# Nanobody substitutions at a helical site on a UPF0102 protein

The target is the UPF0102 protein AF333_09925 from *Aneurinibacillus*, possibly represented here by a single domain. The site comprises one side of a helix, the loop that follows it and a neighbouring strand.

Target sequence: MTPPRKTNKQKGEDGELFACRYLEEKGYQLERRNFRTRTGEIDLIMRDGDWLVFIEVKMRTSDMYGHGSEAITAAKQRTIHRTALEYLLQYYGGSTVHSFRFDVIVVTVAASYSEPEIMHILHAF

Starting nanobody sequence: QLQLVESGGGLVQAGGSMRLSCAASRNIDDYMVGWHRQAPGKQRELVAKIVGELTYYADSVKGRFTISRDNTKNTVYLQMNSLKVEDTAVYYCAAFELGSDTEYWGQGTQVTVSS

Folding the sequences together gives this model.
């Protein structure tokens, strides 16, 4: 008997939590999760020292043909950038943020239930 | 490469109103656009910012100033009401794009509020 399949939303939430814990173990501090506006959403917003880091989390199953899919489309990049500007206005509107960047984390889950693999692409876009 | 041109400044009596315009040379929907001002002998200070429909105001202008944009004209406005002598300054339009980390500034427009 195979375990019940998770929904795409449940898989996405598991991937985000895994990425968040991975980064916390590396000394990052969570500032906000699942920030949403009418224009879009940002999966994780974390601090890496003085850096404010906007993070897109991508989930992949272990698939020998998927290695190039970590790229973010130009349209998605623009959506993430606009949503990040809205975040900065809402929470940092009266101050200057000195350092920020956009990272991608790719979480790869093997079909064999082994530990997920992380690919962390700093300054991805 | 983005050009910003302010207009609408001039002389106004205290209690009066004035609208500043910041015309951009291209689409700025994905920019944070702001008004800053610099009074004689003082540091440049933030007045207001806009991204999409979201706005921010410095405490000194809340309730008196309104920032807005016209998406069809690539223009951001600052409506200034109930003007005070303390609002006298050169007003600058600035635009910030996250993808390039580039700030663009206009040349400034003088606002003078007389008592």
């Amino acid at each position: 008997m195979t375990p019940p399949r998770k929904t795409n939303k449940q898989k996405g939430e598991d991937g985000e939590l895994f990425a968040c814990r991975y980064l916390e173990e590396k000394g990052y501090q969570l500032e906000r999760r699942n920030f949403r506006t009418r224009t879009g959403e940002i999966d994780l917003i974390m601090r890496d020292g003085d850096w404010l880091v906007f993070i897109e989390v991508k989930m992949r199953t272990s698939d020998m043909y998927g290695h190039g899919s970590e790229a973010i489309t130009a349209a998605k990049q623009r959506t993430i950038h606009r949503t990040a500007l809205e975040y900065l206005l809402q929470y940092y509107g009266g101050s200057t943020v000195h350092s920020f960047r956009f990272d991608v984390i790719v979480v790869t889950v093997a079909a064999s239930y082994s530990e997920p693999e992380i690919m962390h692409i700093l300054h991805a876009f | 490469q983005l050009q910003l041109v302010e207009s609408g400044g001039g002389l106004v009596q205290a209690g009066g109103s004035m609208r500043l315009s910041c015309a951009a040379s291209r689409n700025i929907d994905d920019y944070m656009v702001g008004w800053h001002r610099q009074a004689p002998g003082k540091q440049r200070e933030l007045v207001a910012k806009i991204v999409g429909e979201l706005t921010y105001y410095a405490d000194s202008v809340k309730g008196r100033f309104t920032i807005s944009r016209d998406n069809t004209k690539n223009t951001v406005y600052l409506q200034m009401n109930s003007l005070k002598v303390e609002d006298t300054a050169v007003y600058y339009c600035a635009a910030f794009e996250l993808g390039s980390d580039t700030e663009y500034w206009g040349q400034g427009t003088q606002v003078t509020v007389s008592s």

Nothing here is measured: structures and binding effects alike are computed. Residues are numbered sequentially along each chain, without an antibody numbering scheme. Each step makes one substitution in the best design so far and is judged against it.

## CDR1 and the target helix

Should the binder carry M32→F, its predicted affinity falls sharply. In CDR1, M32 rests against L85 and L89 of the target helix, whereas the phenylalanine variant cannot be placed reliably. A flexible methionine can probably fit between these leucines in a way that a rigid ring cannot.

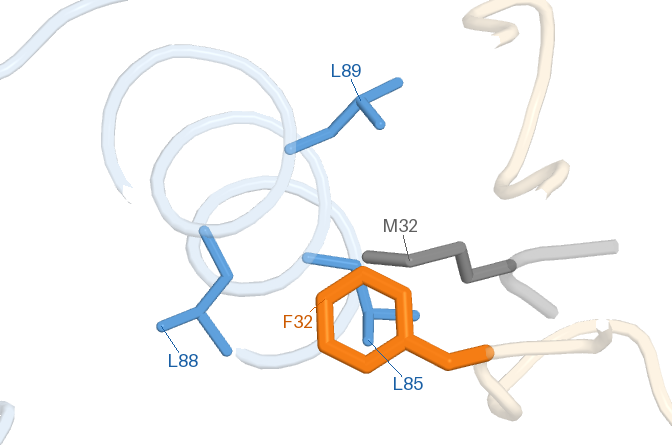
M32→F beside target L85, L88 and L89, with the old side chain in gray, the new one in orange and target residues in blue. Throughout, dashed lines are the polar contacts of just the one model drawn; the text counts only contacts that most of the models share.

The D30→S variant's modelled grip is far looser than before. D30, also in CDR1, forms a salt bridge with target R82, and with serine no dependable binding geometry emerges. Serine is polar but uncharged, which suggests that the negative charge matters.

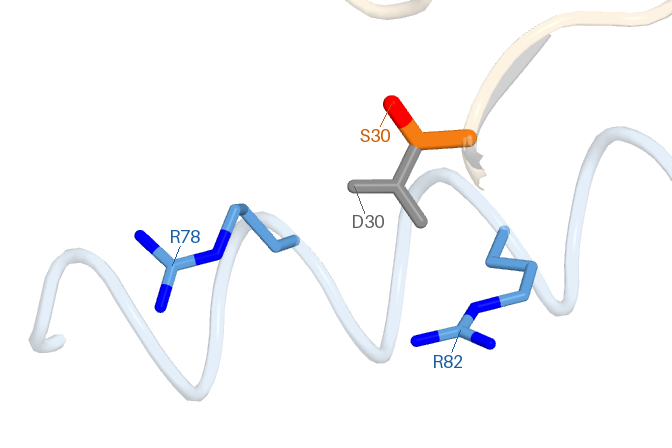
D30→S, overlaid on the earlier design's pose, with target R78 and R82.

M32→L, compared with the best design so far, produces much looser predicted binding. Methionine's contacts with target L85 and L89 again give way to an uncertain complex. Since leucine and phenylalanine are both nonpolar, hydrophobicity alone seems insufficient, and the long, unbranched shape of methionine is the likelier requirement.

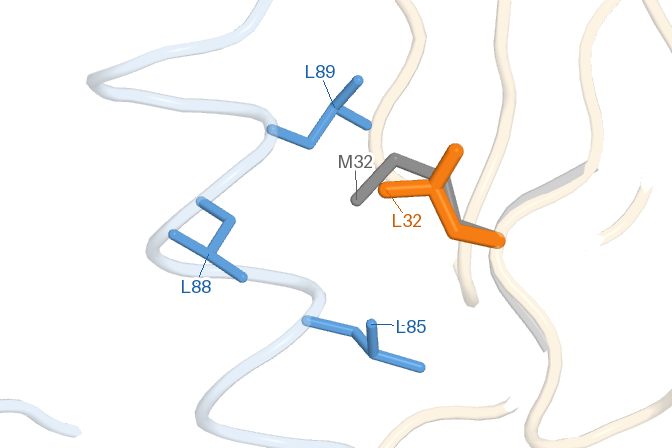
M32→L, overlaid on the earlier design's pose, with target L85, L88 and L89.

## The strand, the loop and the helix margins

With D101→W in CDR3, the binder's affinity is expected to hold steady. Aspartate and tryptophan both lie against F100 on the target strand. The large ring finds no additional partner and brings no evident advantage, so aspartate stays.

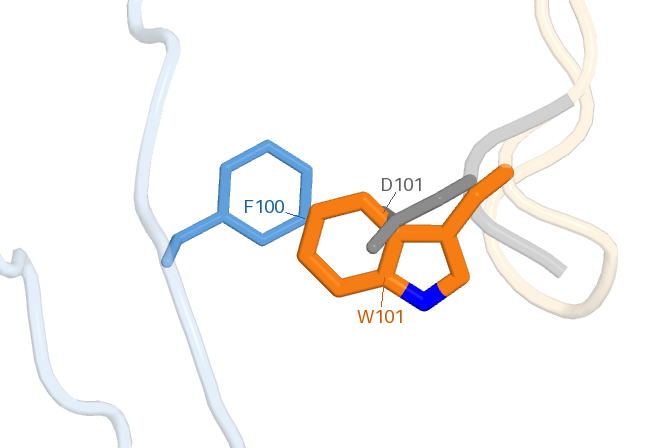
D101→W beside target F100.

The K49→E variant's computed hold on the target is far weaker. K49 in CDR2 lies along target L89 and forms a hydrogen bond with the backbone of target G93. Glutamate is shorter and cannot donate that bond, which may be why the variant has no well-defined placement.

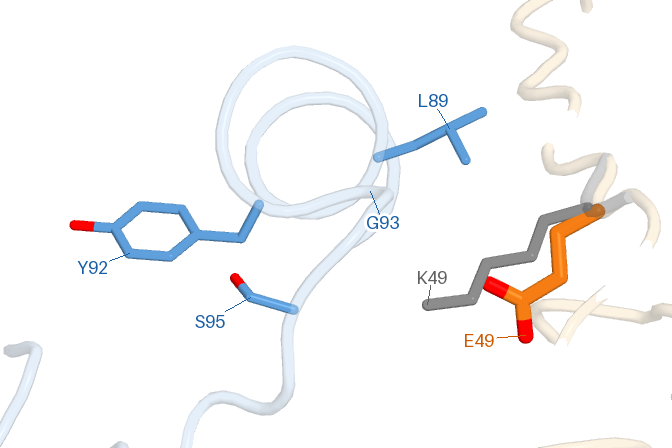
K49→E, superposed on the earlier design's pose, with target L89, Y92, G93 and S95.

Y31→L, set against the best design so far, gives much looser modelled binding. Y31 in CDR1 only grazes target L85, yet the leucine variant yields no trustworthy complex. Direct contacts do not explain the loss, although the tyrosine may help to shape its own loop.

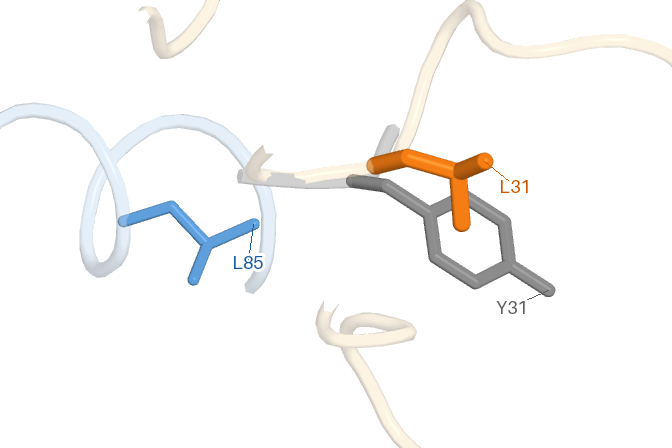
Y31→L, superposed on the earlier design's pose, with target L85.

Should the binder carry G99→Y, its predicted affinity drops steeply. G99 in CDR3 sits just within reach of target H81, and with tyrosine the binding arrangement becomes uncertain. A bulky ring plausibly lacks room between this loop and the target helix.

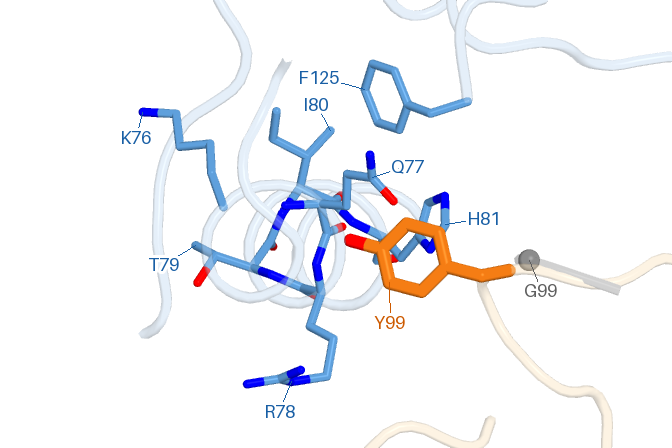
G99→Y, overlaid on the earlier design's pose, with target K76 through H81 and F125.

The D101→I variant's grip is predicted to be tighter than before. Isoleucine meets target F100 just as aspartate does, but a nonpolar side chain probably suits the phenyl ring better than a charged one. Tryptophan may forfeit that advantage through its bulk. I101 is carried forward.

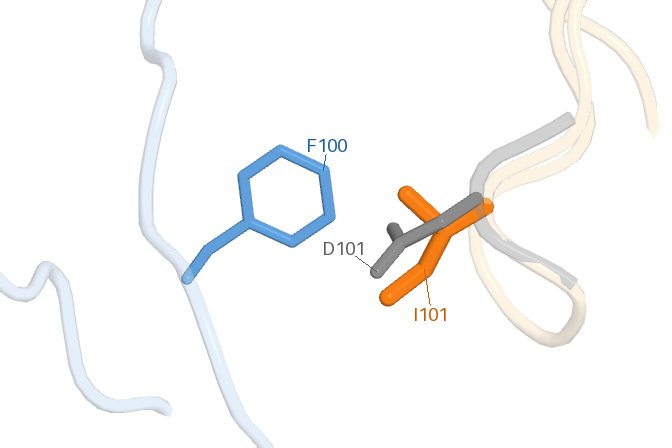
D101→I beside target F100.

## CDR2 and the end of the helix

Y56→L, compared with this new best design, produces far looser computed binding. Y56 in CDR2 covers target L89, G93 and G94, where the helix runs into the loop, while the leucine variant has no reliable placement. Glycines leave the backbone exposed, and a flat ring probably lies against it better than a branched chain.

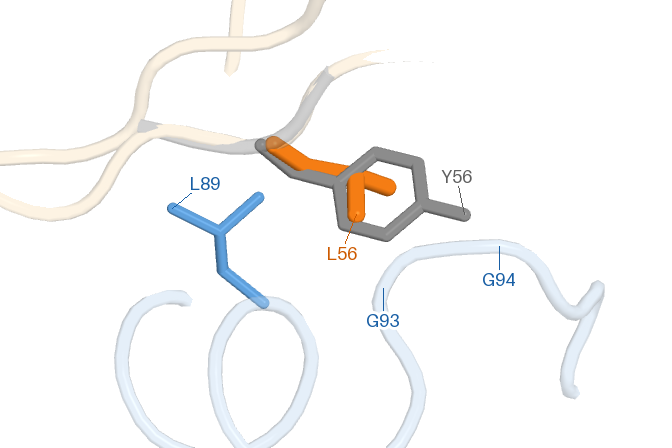
Y56→L, overlaid on the earlier design's pose, with target L89, G93 and G94.

If the binder takes V51→L, its expected affinity falls. V51 in CDR2 contacts target L85, E86 and L89, and leucine exchanges L89 for R82. Binder E53 also loses its salt bridge with target R38, while binder L98 leaves target L88 and gains H81. These scattered changes suggest that the longer side chain shifts the binder on the helix.

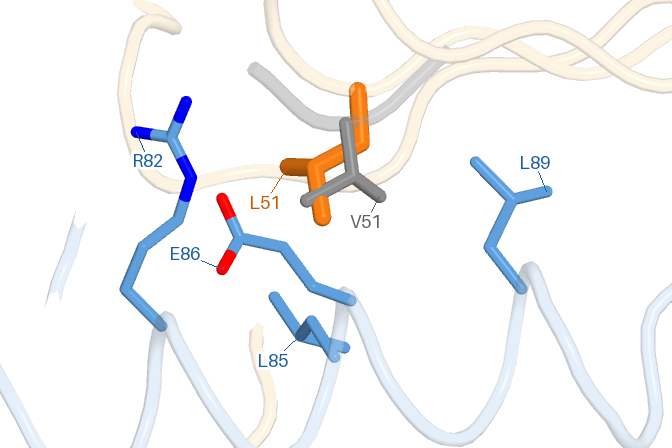
V51→L among target R82, L85, E86 and L89.

## CDR3 between helix and strand

The G99→S variant's modelled grip is about as tight as before. Like glycine, serine only brushes target H81. A small side chain thus appears to be tolerated without adding useful packing, and glycine is retained.

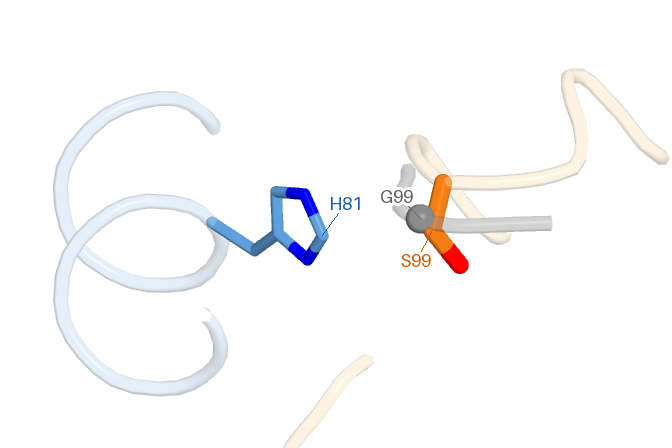
G99→S beside target H81.

G99→P, compared with the best design so far, produces tighter predicted binding. Where glycine scarcely reaches the target, proline sits against H81 on the helix and F102 on the strand, although binder L98 loses contact with target L88. The compact ring probably fills the gap and may also stiffen CDR3. P99 is carried forward alongside I101.

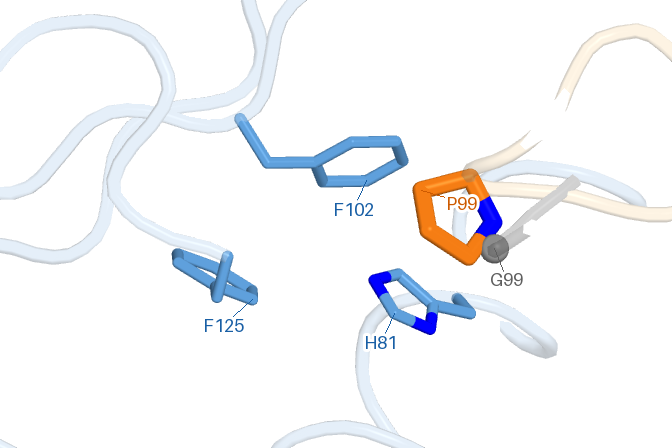
G99→P with target H81, F102 and F125.

## Along the helix and across to the strand

Should the binder carry D30→R, its computed affinity falls a long way. D30 both rests against target R82 and pairs with its charge, whereas the arginine variant cannot be positioned with confidence. Repulsion from target R78 and R82 is likely. Together with the serine result, this points to a need for an acidic residue.

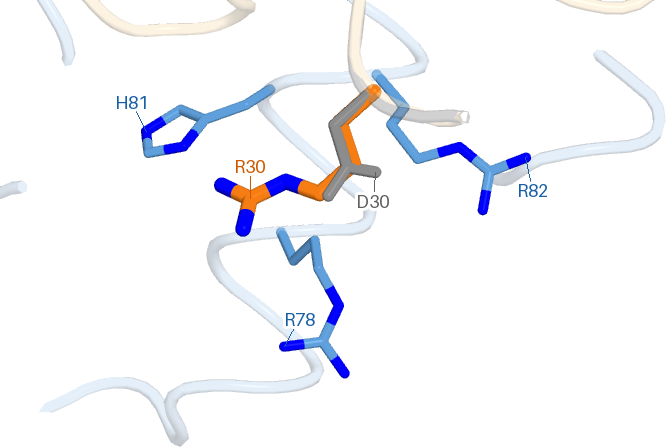
D30→R, superposed on the earlier design's pose, with target R78, H81 and R82.

The V51→A variant's predicted hold is essentially unchanged. Alanine keeps target L85 and E86 but no longer reaches L89. Elsewhere, binder D30 gains a salt bridge with target R78 and binder E53 settles against target R38, perhaps in compensation. The position seems to accept shrinkage more readily than growth, and valine remains.

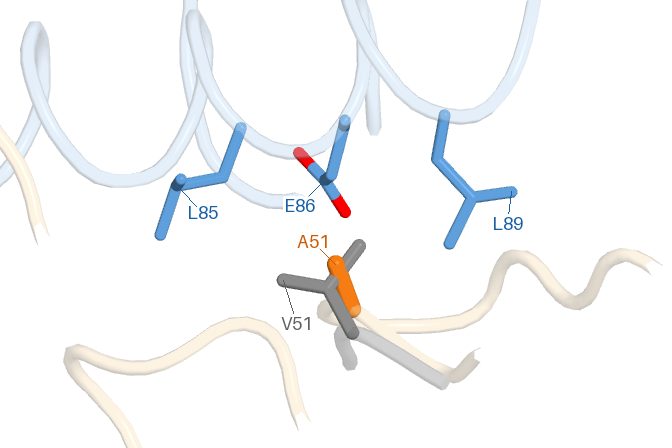
V51→A among target L85, E86 and L89.

P99→N, relative to the best design so far, gives much looser modelled binding. Asparagine retains target H81 but loses F102, and a new salt bridge between binder D30 and target R78 does not rescue it. The polar amide presumably supplies neither the nonpolar surface of proline nor its backbone restraint.

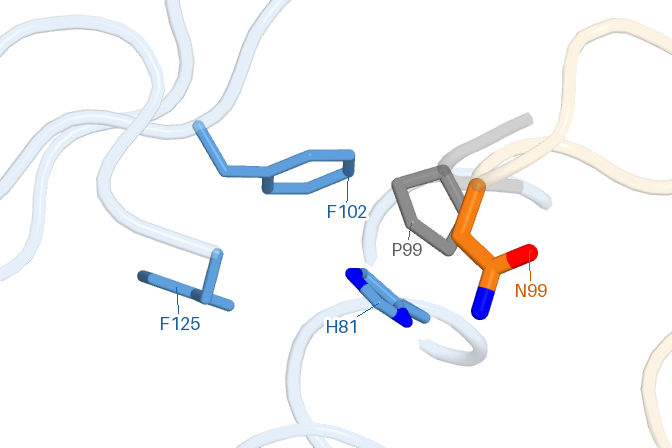
P99→N with target H81, F102 and F125.

With I50→Y, the binder's affinity is expected to fall sharply. I50 in CDR2 makes only marginal contact with target L89, and the tyrosine variant has no dependable bound arrangement. The interface offers no explanation, though a larger residue might disturb the nanobody's own packing beside K49 and V51.

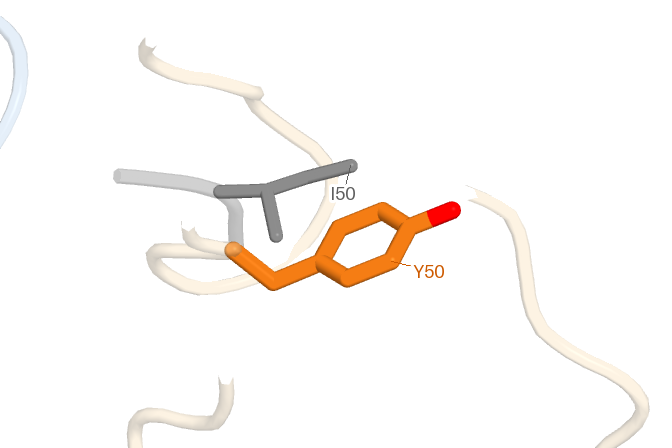
I50→Y, with no target residue near enough to be drawn.

The I101→A variant's computed grip is tighter than before. Alanine still touches target F100, and binder D30 gains a salt bridge with target R78. That bridge also appears with V51→A and P99→N, neither of which improves the design, so it is unlikely to be the whole explanation. Across aspartate, tryptophan, isoleucine and alanine, the simplest inference is that removing the charge helps while bulk carries a cost. A101 is kept.

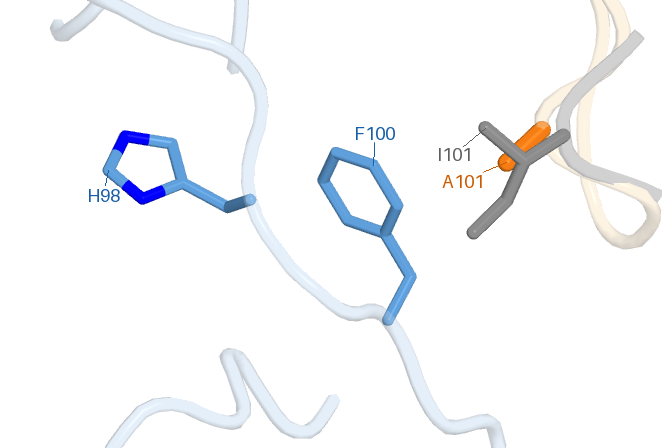
I101→A beside target H98 and F100.

## The interface as a whole

The best design overall carries G99→P/D101→A relative to the start. It is predicted to bind far better than the starting nanobody, and its interface is modelled with confidence.

Final nanobody sequence: QLQLVESGGGLVQAGGSMRLSCAASRNIDDYMVGWHRQAPGKQRELVAKIVGELTYYADSVKGRFTISRDNTKNTVYLQMNSLKVEDTAVYYCAAFELPSATEYWGQGTQVTVSS

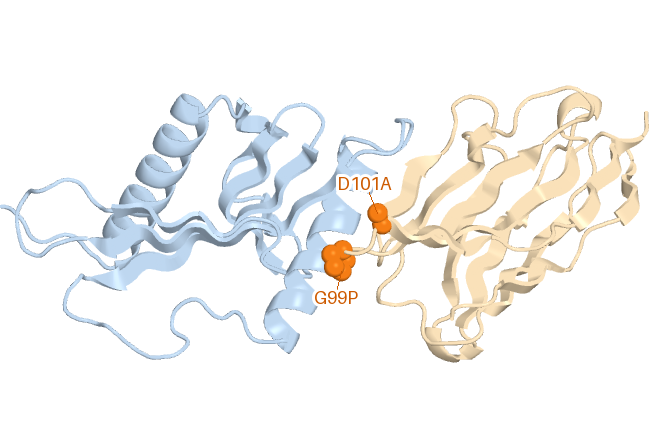
The final complex, with the target in pale blue, the binder in pale orange and the side chains that differ from the start as orange spheres.

The predictions favor a binder that covers the target helix's leucines with closely fitting side chains. Flexible M32 lies across target L85, L88 and L89, with valine or alanine nearby at binder position 51. At one end of this patch, acidic D30 pairs with target R78 and R82. At the other, K49 bonds to the backbone of target G93, and aromatic Y56 covers the adjoining loop. Binder L54 contacts target E86, while binder F96 and L98 span the helix and strand, though none of these three is tested by substitution.

In CDR3, the predictions favor compact nonpolar residues: proline at position 99 against target H81 and F102, and alanine at position 101 against target F100. They disfavor removing or reversing the charge at binder position 30, reversing it at 49, placing phenylalanine or leucine at 32, leucine at 51 or 56, and tyrosine or asparagine at 99. They also favor keeping binder Y31 and I50, where the replacements tried are costly even though the original residues scarcely touch the target.